User: A leucine sits among glutamates on a helical patch of the oxalurate catabolism protein HpxZ from Actinoplanes. How does a 91-residue minibinder meet that patch?

The target is: MEIDRPDVIAEVGAAFEAYERALVANDVEAILGFFAPRALRYGIADQQAGIEEQAEWRLAQGGLPPGRRLKDTDIQAYGVSTAIVTTLFGYPGSDVLGRQSQTWVRLPEGWRIVHAHVSEPSA

The starting binder is: GESPAARKARKNLENIHKNIKGVKKEETADLSNRVLKRVNKKVQKSKKLTQKDKARFQKMAEKAKKAYPKQMRKLKRLRKRWEATGEGPPQ

Predicted starting complex, target first:
């Protein structure tokens, strides 16, 4: 199994950047398109098992606060079809950094998130 | 004023309406309509909301339901006019 193959890293990186742009724009249709139908997401204070639950949650959201920034984004690729993307994220006016972890797989329709976890350190 | 339950229902329906307006794919529109129906059903069955609130929120749900079909009807009328005049859609 080849690890961190440069072309795989580049593909996942482009997909992750497009996902982050959709997230910042609160483009719900685009955001949902990055998840596989059965994807499980654990949010800071919420969870969604599958696309129907995620759609219900995201359609009811007003979007992220302005000024989201990422720090220490990392991509690990294992073979040609599986990758883990991790990053810290923050907002202006707070020193607290959230943590985001995503499992991406290459499906026939493209790279898709199959599992996501978001957490914050205890206050 | 507005109770906490009414505030939450109002914000959810306002956000759904706003987000539906940006939907471009029929598959996403179908999903959004299912979500809207589910959310409105919970609102109408809530014991924490007054009948006045439920009537207001029913109207909000009906408005949100129309956002995607209204845009698609507009686009369909424009295409029909362009075909009849021999002009193509603007690029």
């Amino acid at each position: 199994m080849e690890i961190d193959r440069p072309d795989v890293i580049a593909e996942v990186g482009a997909a992750f950047e497009a996902y982050e742009r959709a997230l910042v724009a609160n483009d719900v249709e685009a955001i949902l398109g990055f998840f596989a139908p059965r994807a499980l997401r654990y949010g800071i204070a919420d969870q969604q098992a599958g696309i129907e639950e995620q759609a219900e949650w995201r359609l009811a959201q007003g979007g992220l606060p302005p000024g989201r920034r990422l720090k220490d984004t990392d991509i690990q690729a294992y073979g040609v079809s599986t990758a883990i993307v991790t990053t810290l994220f923050g907002y202006p006016g707070s020193d607290v950094l959230g943590r985001q972890s995503q499992t991406w797989v290459r499906l026939p329709e493209g790279w898709r998130i199959v599992h996501a976890h978001v957490s914050e350190p205890s206050a | 004023g507005e109770s906490p339950a009414a505030r939450k229902a109002r914000k959810n329906l306002e956000n759904i309406h706003k987000n539906i307006k940006g939907v471009k794919k029929e598959e996403t529109a179908d999903l959004s309509n299912r979500v809207l129906k589910r959310v409105n059903k919970k609102v109408q069955k809530s014991k924490k909301l007054t009948q006045k609130d439920k009537a207001r929120f029913q109207k909000m749900a009906e408005k949100a339901k129309k956002a995607y079909p209204k845009q698609m009807r507009k686009l369909k009328r424009l295409r029909k006019r362009w075909e009849a005049t021999g002009e193509g859609p603007p690029q």

Advisor: That leucine is target L59. The binder's first helix reaches it with I16 and N19, and the second with V35. Binder R34, R38 and K42 form salt bridges with target E52 and E56, while K24, K25 and T28 hydrogen-bond to target E29. All structures and binding effects here come from computation, not measurement.

User: Call the best design so far the parent. Would the N12E, K25V mutant bind less well than the parent?

Advisor: Yes, it is predicted to bind far less well, with no reliable pose. In the parent, N12 rests on target A60, and loop residue K25 lies against target E29, bonding to it through the backbone. Adding an acid and removing a base may both suit this acidic patch poorly, but their effects cannot be separated.

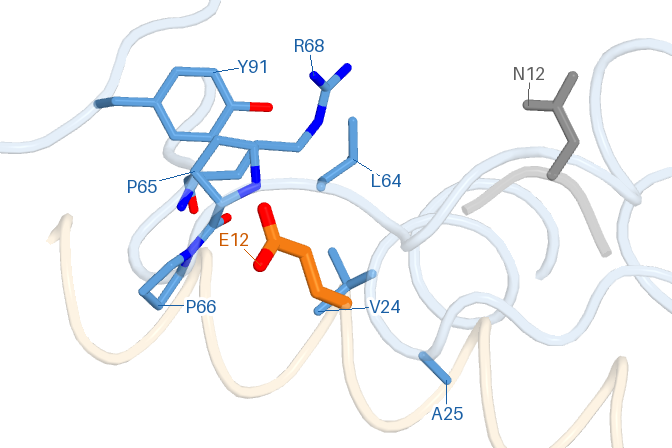
N12E on the parent's pose near target V24, A25 and L64, with the old side chain gray, the new one orange and target residues blue. Only one of the repeated predictions is pictured each time, with dashes for its possible hydrogen bonds; the text counts only contacts that most of the models share.

User: With N19L and R38K, does the binder become less sticky?

Advisor: Yes, far less sticky in the prediction, which finds no dependable pose. N19 hydrogen-bonds to target N26 and the backbone of R58, L59 and Q61, which a leucine side chain cannot do. Lysine keeps the charge of R38 but may span target E52 and E56 less readily. Either replacement could be responsible.

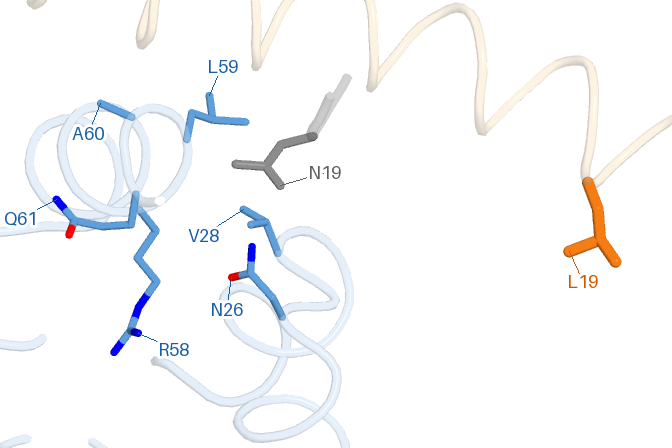
N19L on the parent's pose, with target N26, V28, R58 and L59.

User: Should V23T with L31K be considered a gain-of-binding mutant?

Advisor: No, it is predicted to lose binding heavily, and its placement is uncertain. Loop residue V23 only grazes target E29, while L31 in the second helix sits against target E52 and A55. Putting a charge into that nonpolar contact may be costly, though threonine could contribute too.

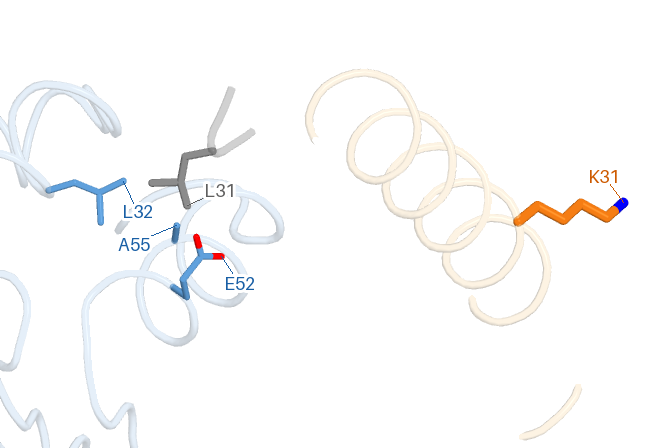
L31K on the parent's pose, with target L32, E52 and A55.

User: What's the binding verdict on N19Q with V23P?

Advisor: Unfavorable: much weaker predicted binding, without a trustworthy pose. Glutamine keeps the amide of N19 but holds it farther out, perhaps missing the target backbone around L59. Proline may also distort the binder loop beside target E29.

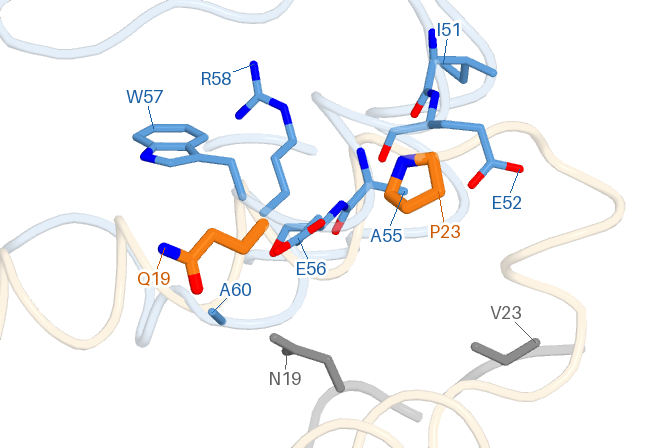
N19Q and V23P on the parent's pose, with target residues including A55, E56 and R58.

User: Is the N12Q, I16V mutant predicted to be the better binder?

Advisor: No, it is predicted to be far worse. Q12 only brushes target A60, and the shorter V16 touches A60 in place of L59, losing the backbone hydrogen bond that I16 makes there. Binder T28 and L31 now reach L59, but R34 loses its salt bridge to target E52. The pair seems to shift how both helices sit.

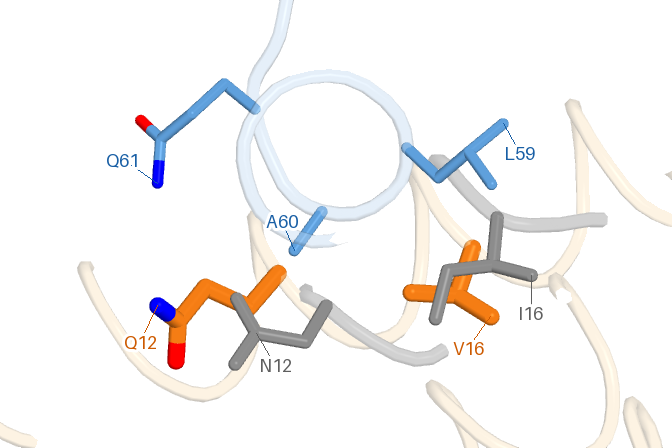
I16V and N12Q, with target L59, A60 and Q61.

User: Does V23E alone improve binding?

Advisor: No, it makes predicted binding much worse, and no clear pose emerges. V23 has little contact to lose, so the likelier problem is what arrives: a negative charge beside target E29.

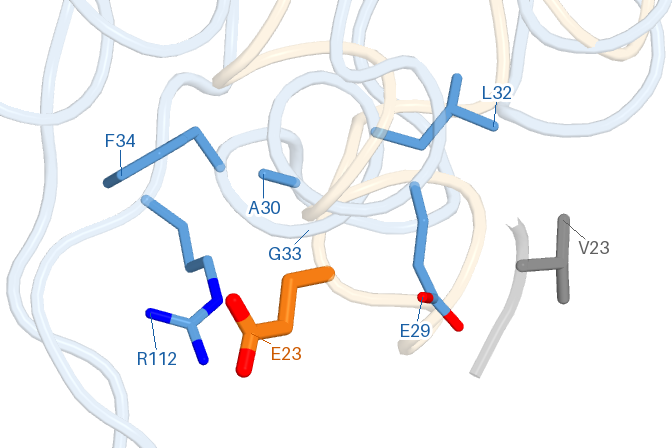
V23E on the parent's pose, with target E29, A30, L32 and G33.

User: Would K42H bind less well than the parent?

Advisor: Yes, far less well by prediction, with no settled placement. K42, on the second helix, forms a salt bridge with target E56. Histidine is shorter and mostly uncharged, which suggests this position needs reach and positive charge.

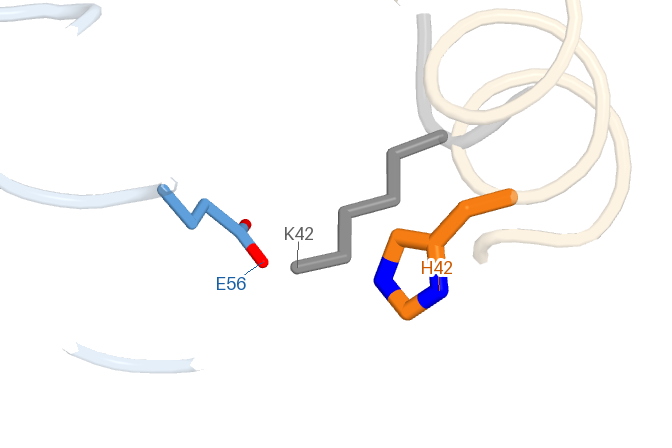
K42H on the parent's pose, with target E56.

User: With K24Y, does the binder become less sticky?

Advisor: Yes, it is predicted to be less sticky. Tyrosine keeps the loop's backbone hydrogen bond to target E29, so the contacts do not explain the drop. Losing a positive charge near that glutamate is one possibility.

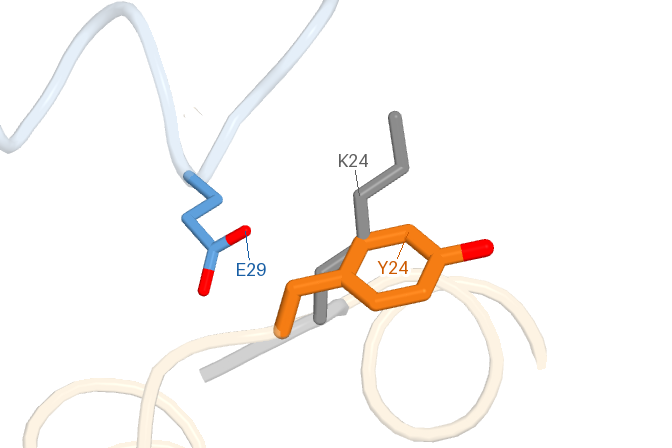
K24Y, with target E29.

User: Should G22Y be considered a gain-of-binding mutant?

Advisor: No, it is expected to lose binding. At the end of the first helix, tyrosine skims target E29 just as glycine does. Binder V23 settles against E29, and N15 leaves target A60 and Q61 to hydrogen-bond with the L59 backbone. The ring adds bulk without a useful contact, and may disfavor the turn that glycine allows.

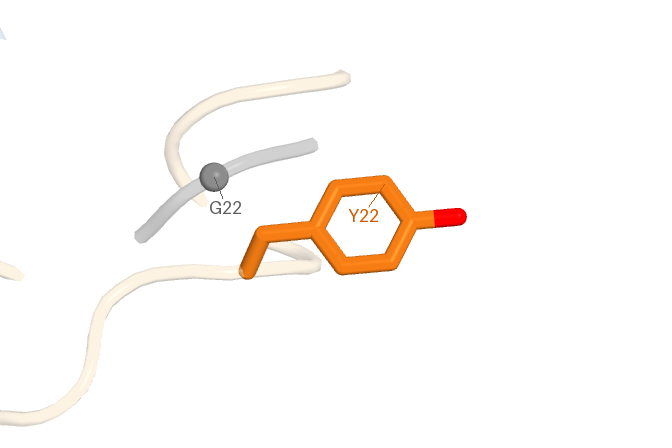
G22Y, with no target residue close enough to be drawn.

User: What's the verdict on N12H?

Advisor: Favorable: stronger predicted binding, so this mutant becomes the parent. Where asparagine only rests on target A60, histidine lies against L59 and A60 and hydrogen-bonds to the backbone of E56. N15 and V23 shift as they do with G22Y, so the gain probably comes from the ring itself, which offers both a flat face and a hydrogen-bonding nitrogen.

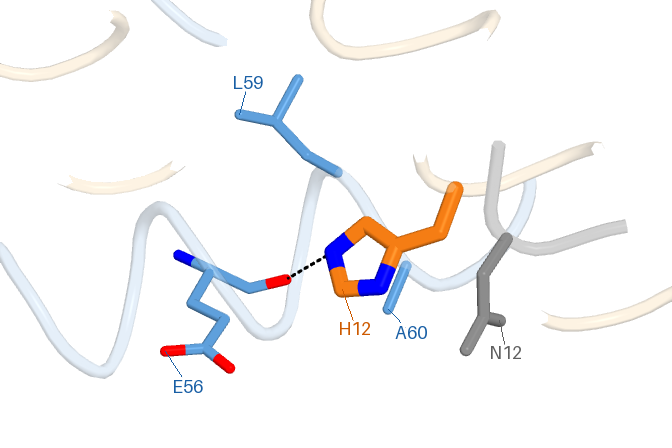
N12H, with target E56, L59 and A60.

User: Is N19Q with R38S predicted to be the better binder?

Advisor: No, it is predicted far worse and lacks a reliable pose. In this parent, N19 simply leans on target L59, while R38 bridges target E52 and E56. Serine has neither the charge nor the length for that, but glutamine also appears in an earlier losing pair and may share the blame.

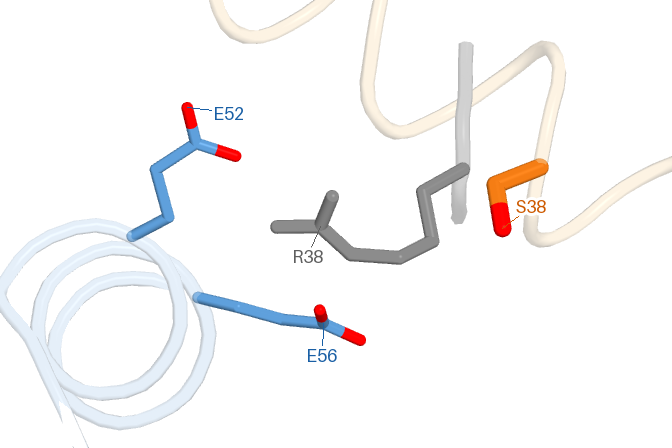
R38S on the parent's pose, with target E52 and E56.

User: Does R34H with K42E improve binding?

Advisor: No, predicted binding is much worse, with no convincing pose. These replacements remove the bases that pair with target E52 and E56, and put an acid opposite E56. That fits the need for positive charge suggested by K42H, though it leaves the separate cost of R34H unknown.

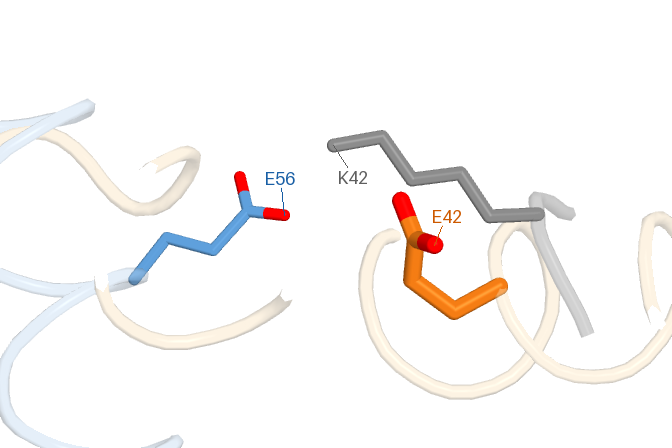
K42E on the parent's pose, with target E56.

User: Would G22Y with V39Y bind less well than the parent?

Advisor: Yes, it is modelled as binding far less well. V39 in the second helix sits against target E56, but neither tyrosine keeps a steady contact, and V35 gaining contact with target L59 does not compensate. A large ring may fit poorly at 39, although G22Y is already unfavorable by itself in the starting design.

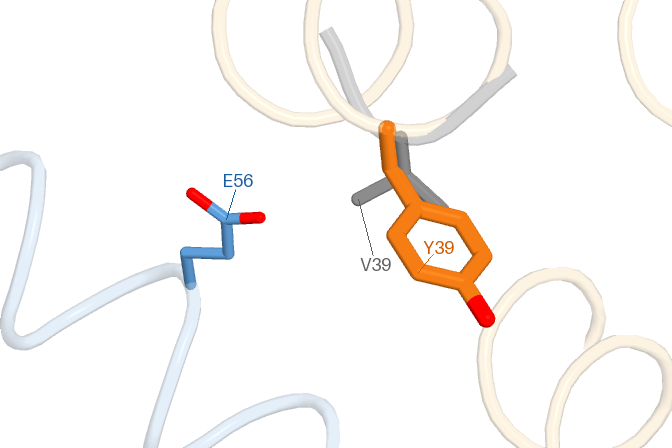
V39Y, with target E56.

User: With K25D and R34D, does the binder become less sticky?

Advisor: Yes, far less sticky as computed, and its position is unresolved. K25 lies against target E29 and R34 pairs with target E52. Each replacement turns a base into an acid facing another acid, so repulsion is a plausible cause.

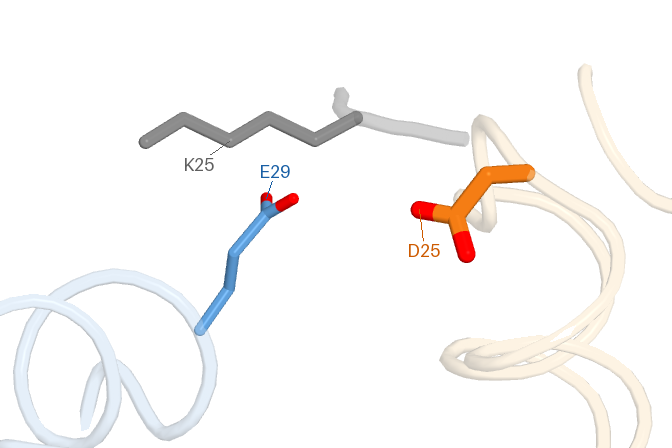
K25D on the parent's pose, with target E29.

User: Should K25P with R38E be considered a gain-of-binding mutant?

Advisor: No, the prediction is a large loss, with no dependable pose. Proline lacks the backbone NH that could donate the hydrogen bond from K25 to target E29. Glutamate at 38 replaces salt bridges to target E52 and E56 with like charges. Either could be enough.

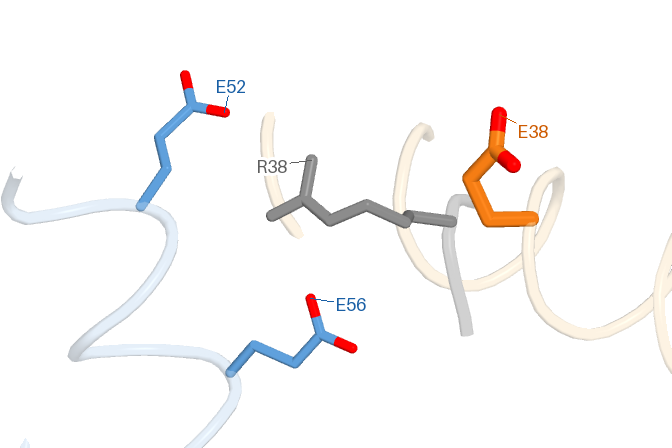
R38E on the parent's pose, with target E52 and E56.

User: What's the verdict on N19H with V23A?

Advisor: Favorable: binding is predicted to strengthen, and both replacements pass into the new parent. N19 touches only target L59, whereas histidine also reaches V28 and E29. Alanine at 23 largely gives up valine's contact with E29. The smaller side chain may make room for the ring, but neither replacement is tested alone.

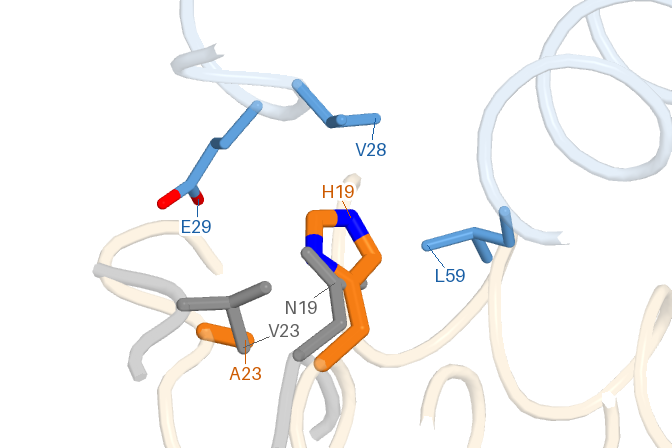
N19H and V23A, with target V28, E29 and L59.

User: Is S32V with S46D predicted to be the better binder?

Advisor: Yes, predicted better, and both are kept. S32 in the second helix has no lasting target contact, while valine there meets target L59. Loop position 46 makes no steady contact as either serine or aspartate. H19 lets go of target V28 and E29, and N15 no longer presses against L59. The new nonpolar contact is the likelier source of the gain, though an indirect effect of S46D remains possible.

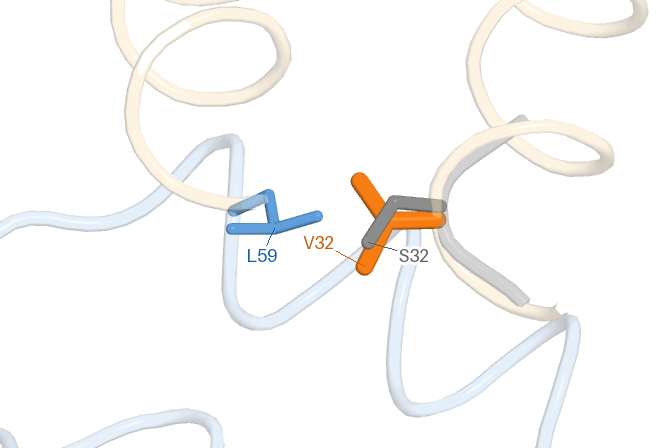
S32V, with target L59.

User: Which design is best overall?

Advisor: The one carrying N12H, N19H, V23A, S32V and S46D. It is predicted to bind far better than the start, with a confidently modelled interface.

Its sequence is: GESPAARKARKHLENIHKHIKGAKKEETADLVNRVLKRVNKKVQKDKKLTQKDKARFQKMAEKAKKAYPKQMRKLKRLRKRWEATGEGPPQ

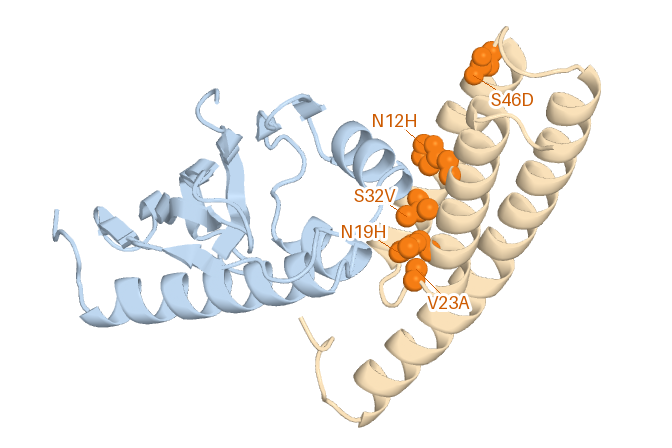
The whole final complex, with the target pale blue, the binder pale orange and side chains that differ from the start as orange spheres.

User: What does this target want from a binder?

Advisor: The predictions favor a close fit around target L59, flanked by positive charge. Binder H12, I16, H19 and V32 cover the leucine, and H12 and N15 hydrogen-bond to the nearby target backbone. Nonpolar L31, V35 and V39 lie along target I51, E52, A55 and E56. Long, basic R34, R38 and K42 pair with target E52 and E56, while T28 and the backbone of K24 and K25 hold target E29.

They disfavor an acid at binder position 23, tyrosine at 22 or 24, and histidine in place of K42. Paired replacements also argue, less directly, against acids facing the target's glutamates, proline in the contact loop and a charge at 31. The predicted gains come with histidines and a valine around target L59, with the salt bridges left intact.